The target was the large ribosomal subunit protein bL9 from a Chloroflexota bacterium, or possibly one domain of it.

Target sequence: MSRTPWPPRAMGWGVLSIESVRESATATNMNPYRRSGELRVLLTKDVENVGRAGDVREVADGYGRNFLLRRKLAVAAGKGAEAEAKRLRDAASKKETKERTEAQTVADEIDNKTVVVRLKVGAEDKAFGSITNQDIAAALKAQHRVEIDRHKIDMKEPIRTLGEHQVSLKLHRDVSAHVNVIVTQDR

The starting design was a helical minibinder of 68 residues: PMSKKEKLIALLKRLGARVEERYESGELSAREFSQKSNMAGAIIGYLESTDYEDSEEDFRDAIRKIRQ

Predicted complex (target, then binder):
Amino acid sequence: MSRTPWPPRAMGWGVLSIESVRESATATNMNPYRRSGELRVLLTKDVENVGRAGDVREVADGYGRNFLLRRKLAVAAGKGAEAEAKRLRDAASKKETKERTEAQTVADEIDNKTVVVRLKVGAEDKAFGSITNQDIAAALKAQHRVEIDRHKIDMKEPIRTLGEHQVSLKLHRDVSAHVNVIVTQDR
Amino acid sequence: PMSKKEKLIALLKRLGARVEERYESGELSAREFSQKSNMAGAIIGYLESTDYEDSEEDFRDAIRKIRQ
Repeated sequence: MSRTPWPPRAMGWGVLSIESVRESATATNMNPYRRSGELRVLLTKDVENVGRAGDVREVADGYGRNFLLRRKLAVAAGKGAEAEAKRLRDAASKKETKERTEAQTVADEIDNKTVVVRLKVGAEDKAFGSITNQDIAAALKAQHRVEIDRHKIDMKEPIRTLGEHQVSLKLHRDVSAHVNVIVTQDR
Repeated sequence: PMSKKEKLIALLKRLGARVEERYESGELSAREFSQKSNMAGAIIGYLESTDYEDSEEDFRDAIRKIRQ
């Protein structure tokens, strides 16, 4: 079995130096498999052993052109790219932190709260309608004055029975809350 | 005379006071106290915010859980 995957075809050949080194001793360009320059790239995706999306890195010219750019893992970085990349990362980080903090505040307000909703029930135990995430969102707004995007209310299916139900909300990645929903008969 | 809704609100207020006593005596955990108190308060708030004629039967399961 030959080598593990790769690296990258760029100038990763530096280790295979024996046949390439024997002839020249000058240090600056000894590796014939490598161009003498480096290429600055802005990573658009995480690349193992190179960096994360949004990083500006200097890489061997061949590796940058033939692997990172060709595979669309990066774009060529011009003279302002590092500053622009930092601006984009900082903005994204601030946005994520703000969204998570807002979600945690909402979660703290509603966790283990109870809402009451009414459901029309027909013959036997069969409901005429159901309680949807929209109904729960409206109840949270009316009864606890908390506005929740109904899409953040995690329901696999509408509630069709009377009684107490627990409903989960996923307000942000890693931010959850649970509310109790009391479904009473609408007469 | 008190309406059925007014009787229900009075019942829930008594249950809330009882829940507080059970918490202070150590019978209920903080989580149990919070859950029962929040449930009673939410039902009272709902009843006070609507003209609908609810009665104890409409909240039987919730009342049972508050009492437990």

The site lay mainly on the target's β-strands, where Thr114 and the hydrophobic Val116 and Ile182 were accompanied by the charged Arg118 and Glu164, with Asp186 and Arg187 in the terminal loop. The binder met this surface with its second and third helices and the loop between them.

All structures and effects on binding were computed by a predictive model, and none was measured. Each variant was compared with the reference, the best design up to that point, and its swaps were carried forward only where stated.

## Variant 1: M39E and A42V

With M39E and A42V in helix 2, predicted affinity was far lower. The binder's Met39 had grazed the target's Thr114, Glu164 and Ile182, while Ala42 had rested on Thr114. The variant could not be placed reliably on the target. Glutamate may have been repelled by Glu164, or valine may have crowded Thr114, but the two effects were not separated.

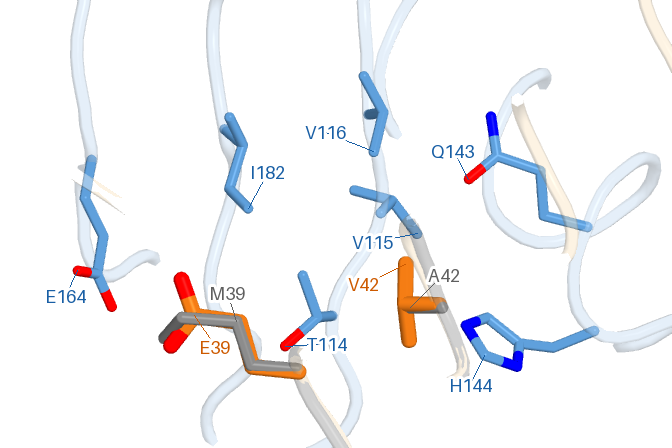
M39E and A42V laid onto the earlier pose, with old side chains in gray, new ones in orange, and target residues including Thr114, Glu164 and Ile182 in blue. Each close-up shows one of several predicted models, with close polar atoms joined by dashes; the text follows the consensus of the predictions, so the two can differ.

## Variant 2: Q35K

The helix 2 swap Q35K left predicted binding about the same. Neither glutamine nor lysine made a lasting contact with the target, so the added charge apparently found no partner. Elsewhere, the binder's Tyr52 stopped packing against the target's Asp186, at no evident cost.

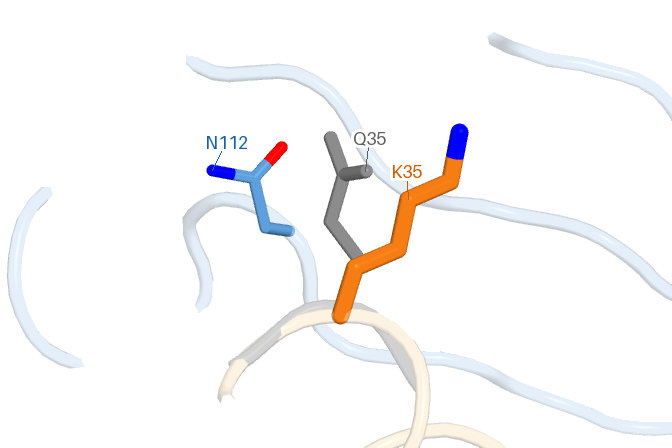
Q35K, shown with the target's Asn112.

## Variant 3: D61N

D61N, in helix 3, scored level with the reference. The aspartate had only brushed the target's Gly163, and the asparagine held no persistent contact, suggesting that this negative charge contributed little.

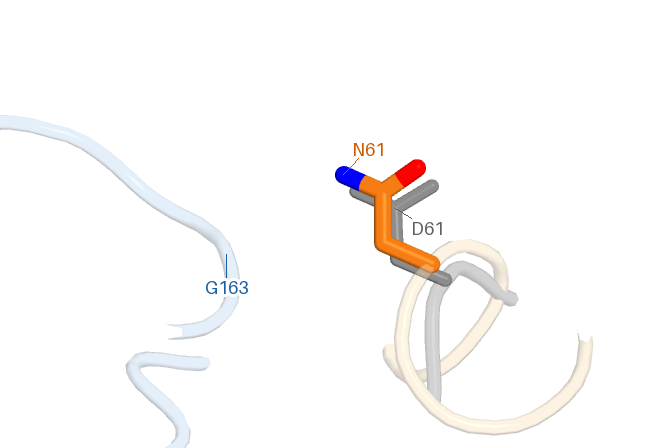
D61N, shown with the target's Gly163.

## Variant 4: M39F

M39F was computed to be roughly neutral. Where methionine had made only glancing contacts, phenylalanine packed against the target's Thr114, Glu164, Asn180 and Ile182. The backbone of the binder's Ala62 also gained a hydrogen bond to Glu164, while its Tyr52 lost packing on the target's Asp186. Fuller contact thus did not guarantee higher predicted affinity.

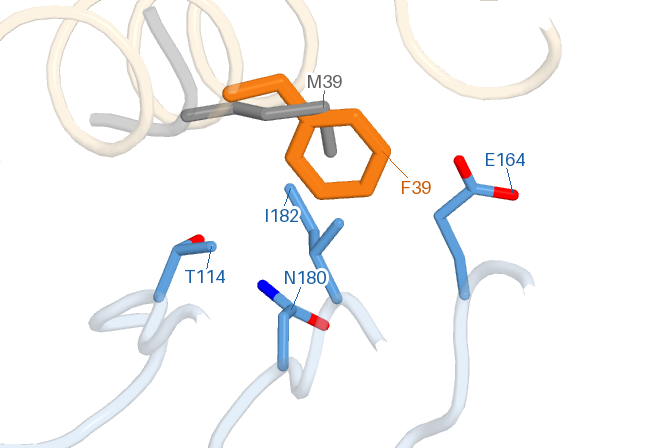
M39F among the target's Thr114, Glu164, Asn180 and Ile182.

## Variant 5: Y46S and D61Y

Pairing Y46S with D61Y made predicted binding far weaker, and no dependable pose emerged. Tyr46, on binder helix 2, had covered the target's Val116 and hydrogen-bonded to its Arg118, whereas the binder's Asp61 had been marginal. Serine is probably too short for either role of the tyrosine, although the new ring at position 61 may also have interfered.

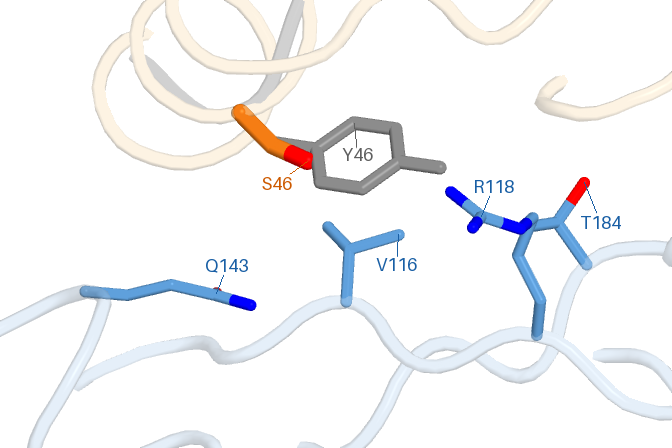
Y46S laid onto the earlier pose, with the target's Val116, Arg118, Gln143 and Thr184.

## Variant 6: S55Q

Predicted affinity was higher with S55Q, in the loop before helix 3, and this variant became the reference. Serine had scarcely reached the target's Arg187, but the longer glutamine lay against it, and the binder's Glu57 gained a salt bridge to the same arginine. Closer engagement of Arg187 was the likely benefit.

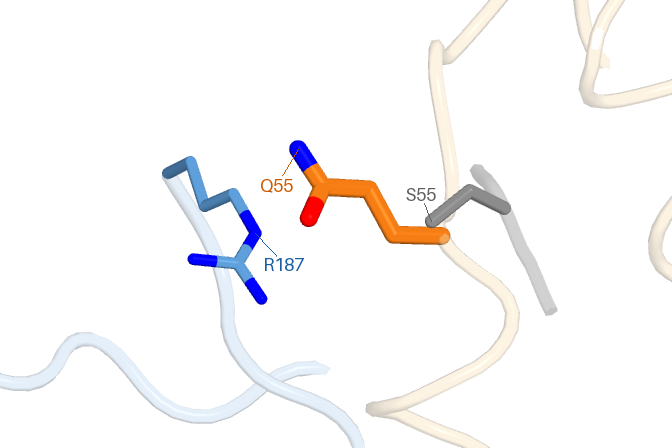
S55Q, shown with the target's Arg187.

## Variant 7: A62F

Introducing A62F into helix 3 made no appreciable difference to predicted affinity. Alanine had lightly touched the target's Ile182, and phenylalanine spread over Gly163, Glu164 and Ile182. The binder's Tyr46 gained packing on the target's Gln143, but its Lys65 lost packing on Glu164, so gains and losses may have cancelled.

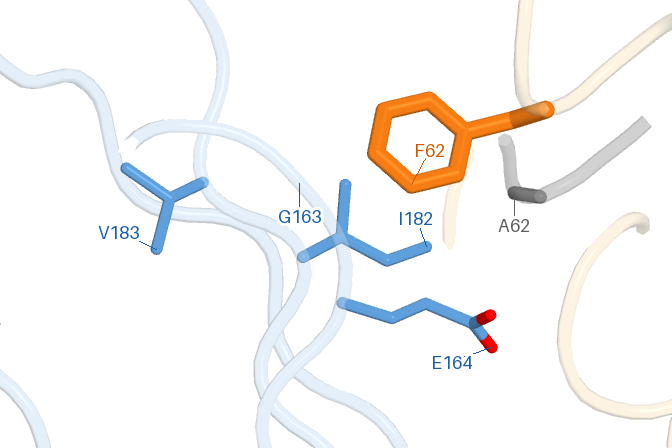
A62F with the target's Gly163, Glu164, Ile182 and Val183.

## Variant 8: Y46A and D58Y

The combination of Y46A and D58Y scored far below the reference and had no reliable placement. Asp58, on binder helix 3, had packed against the target's Thr184 and formed a salt bridge with Arg187, which uncharged tyrosine cannot do. Alanine at position 46 lacked both the ring and the hydroxyl that had engaged the target. Either loss could have been responsible.

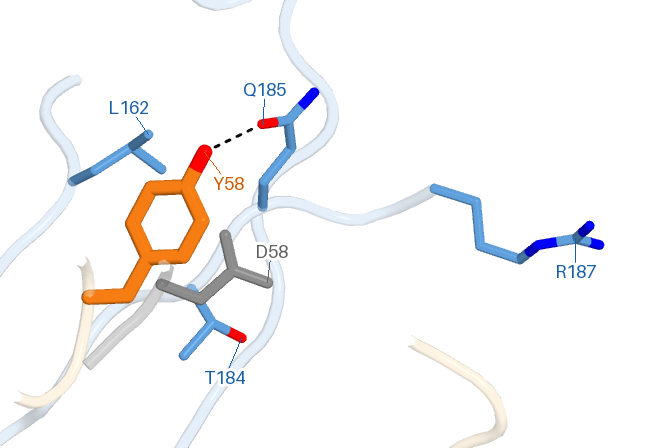
D58Y with the target's Leu162, Thr184, Gln185 and Arg187.

## Variant 9: M39Y

M39Y was computed to be unfavorable. Tyrosine replaced the light contacts of methionine with packing on the target's Thr114, Glu164 and Asn180, plus a hydrogen bond to Glu164. These gains did not explain the result. Unlike the tolerated phenylalanine, tyrosine did not pack against Ile182, so accommodating its hydroxyl may have carried a cost.

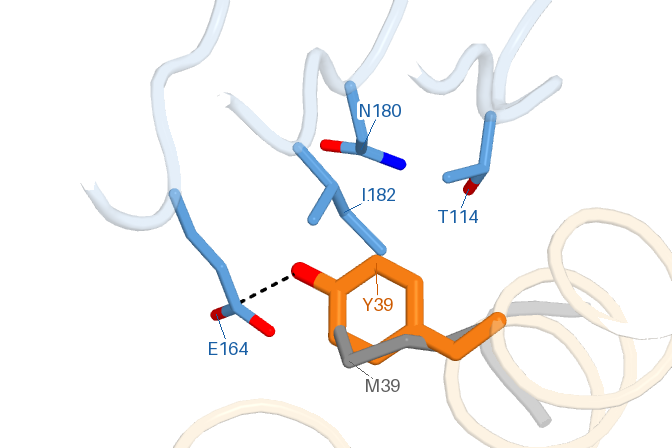
M39Y among the target's Thr114, Glu164, Asn180 and Ile182.

## Variant 10: A42G and R60K

Predicted binding was far stronger with A42G and R60K, and both joined S55Q in the reference. The binder's Ala42 had pressed on the target's Thr114, which glycine only skimmed. Position 60, in helix 3, had no stable target contact before or after. The binder's Tyr46 gained packing on the target's Gln143, while its Glu57 lost the salt bridge to Arg187. Removing a methyl group may have let helix 2 settle better against the strands, though this variant alone could not assign the credit.

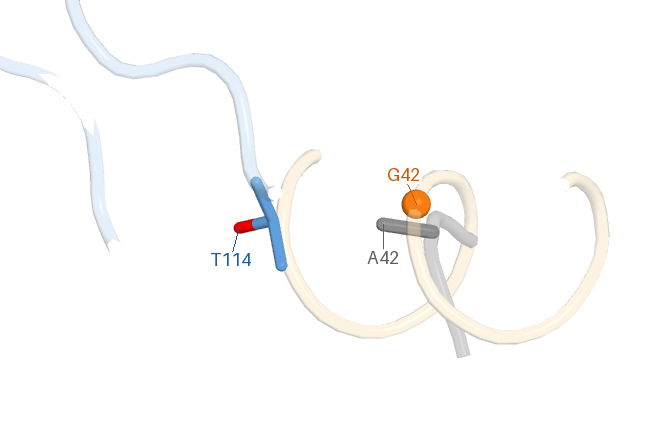
A42G, shown with the target's Thr114.

## Variant 11: A62F

Tried on the updated design, A62F scored above the reference and was kept. Alanine's faint contacts with the target's Glu164 and Ile182 gave way to ring packing across Gly163, Glu164 and Ile182. A flat ring suits the exposed backbone of a glycine and the nonpolar surface of an isoleucine. In contrast to variant 7, no contact was lost elsewhere, which may explain why the same swap helped in this background.

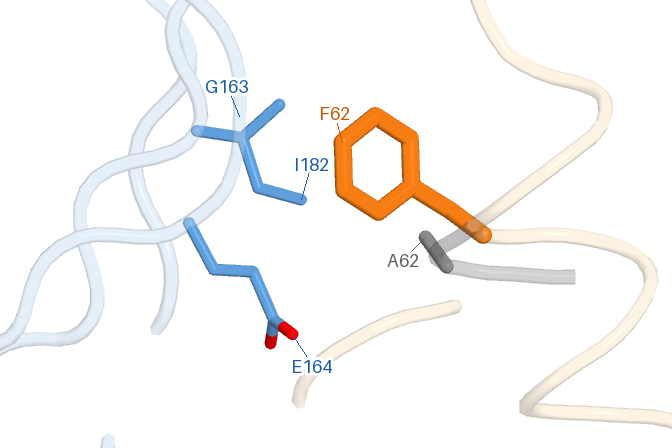
A62F with the target's Gly163, Glu164 and Ile182.

## Variant 12: D54L and E57S

Together, D54L and E57S gave far lower predicted affinity. Asp54, in the binder's loop, had grazed the target's Arg118, and leucine kept no regular contact. Position 57, in helix 3, stayed at the fringe of the target's Arg187. Larger changes appeared elsewhere: the binder's Tyr46 lost its hydrogen bond to Arg118, and its Tyr52 lost those to the target's Asp186 and the Arg187 backbone. A new backbone hydrogen bond from the binder's Asp58 to the target's Thr184 did not compensate. One or both acidic residues may have positioned the loop or complemented the nearby arginines.

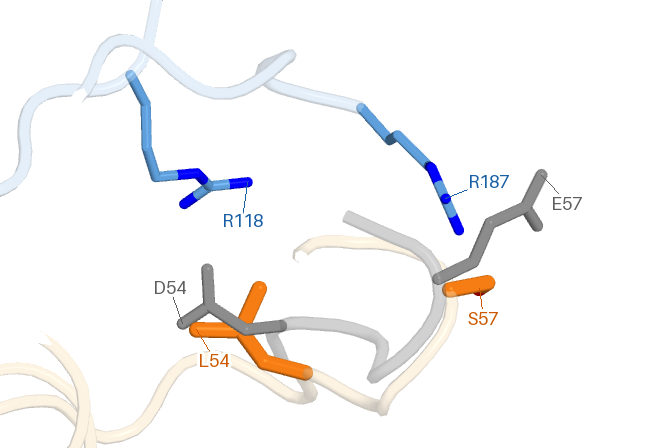
D54L and E57S with the target's Arg118 and Arg187.

## Variant 13: F62R

F62R weakened predicted binding. Arginine still packed against the target's Glu164 and Ile182 and added a salt bridge to Glu164, but it no longer covered Gly163, and the binder's Met39 lost its packing on Glu164. The charge pair was apparently worth less than the fit of the ring.

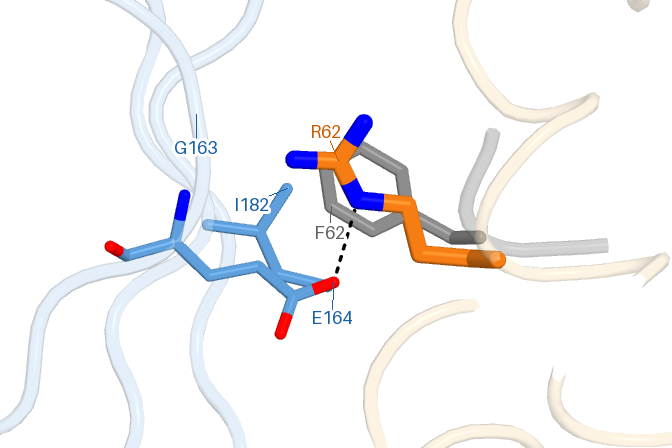
F62R with the target's Gly163, Glu164 and Ile182.

## Variant 14: G42A

The reversal G42A was computed to be strongly unfavorable. Glycine had lain lightly against the target's Thr114, Val116 and Gln143. Alanine again packed on Thr114, and the binder's Asn38 lost its hydrogen bonds to the target's Asn112 and Thr114, although the backbone of its Asp58 gained one to Thr184. Because the binder retained Lys60, this result pointed to glycine as the main source of the gain in variant 10. Even a methyl group seemed enough to hold helix 2 away from its partners.

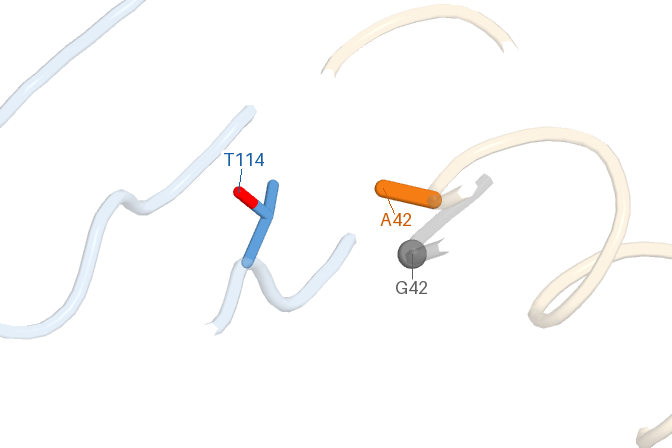
G42A, shown with the target's Thr114.

## Variant 15: Y52V and F62I

The variant carrying Y52V and F62I scored far below the reference. Tyr52, in the binder's loop, had lain against the target's Arg118 and hydrogen-bonded to Asp186 and the Arg187 backbone, and valine kept none of this. Isoleucine at position 62 retained packing on the target's Glu164 and Ile182 but not Gly163. The binder's Met39 and Gln55 also lost their packing on Glu164 and Arg187, respectively. Removing the tyrosine plausibly cost more, but neither swap was tested alone.

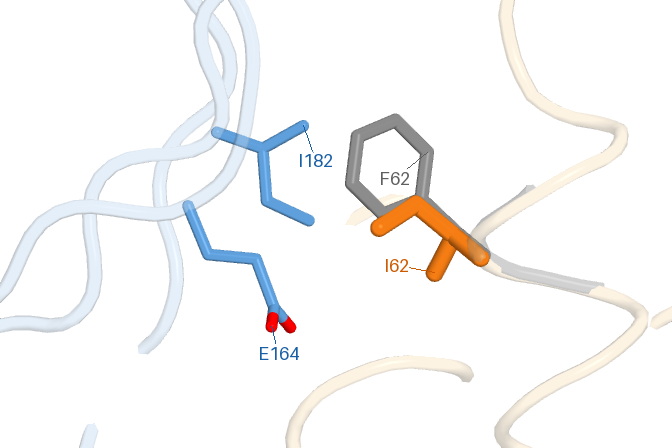
F62I with the target's Glu164 and Ile182, the old binder laid onto the new pose.

## What the predictions favored

The best design was variant 11, carrying A42G, S55Q, R60K and A62F. Its interface was modelled with confidence, and its predicted affinity was far higher than that of the starting design.

Final sequence: PMSKKEKLIALLKRLGARVEERYESGELSAREFSQKSNMAGGIIGYLESTDYEDQEEDFKDFIRKIRQ

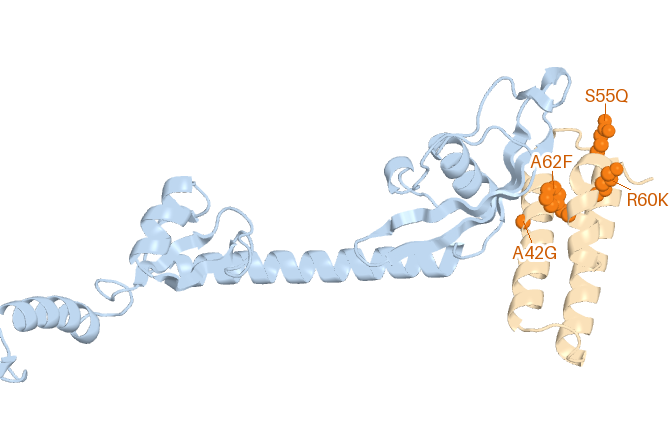
The whole final complex, with the target in pale blue, the binder in pale orange and side chains that differ from the start as orange spheres.

The predictions favored a binder that covered the target's Val116 and Ile182 with nonpolar and aromatic side chains, here Ile43, Tyr46, Phe59 and Phe62, of which Ile43 and Phe59 were never varied. Opposite the target's Thr114 they favored glycine at position 42, apparently allowing the binder's Asn38 to form its hydrogen bonds. In that background, phenylalanine at position 62 was preferred to alanine or arginine.

Around the target's Arg118, Asp186 and Arg187, the favored binder offered hydrogen-bonding tyrosines at positions 46 and 52, glutamine at 55, a salt-bridging aspartate at 58 and acidic neighbors at 54 and 57. Apart from Gln55, these were tested only in paired swaps. The target's Glu164 was met by the binder's Met39 and Lys65, alongside Phe62.

The predictions argued against adding a side chain at binder position 42, placing tyrosine at 39, shortening the interface tyrosines, or stripping negative charge from beside the target's arginines. Added contacts did not reliably raise predicted affinity, and the largest gain came with a design that made room for the target.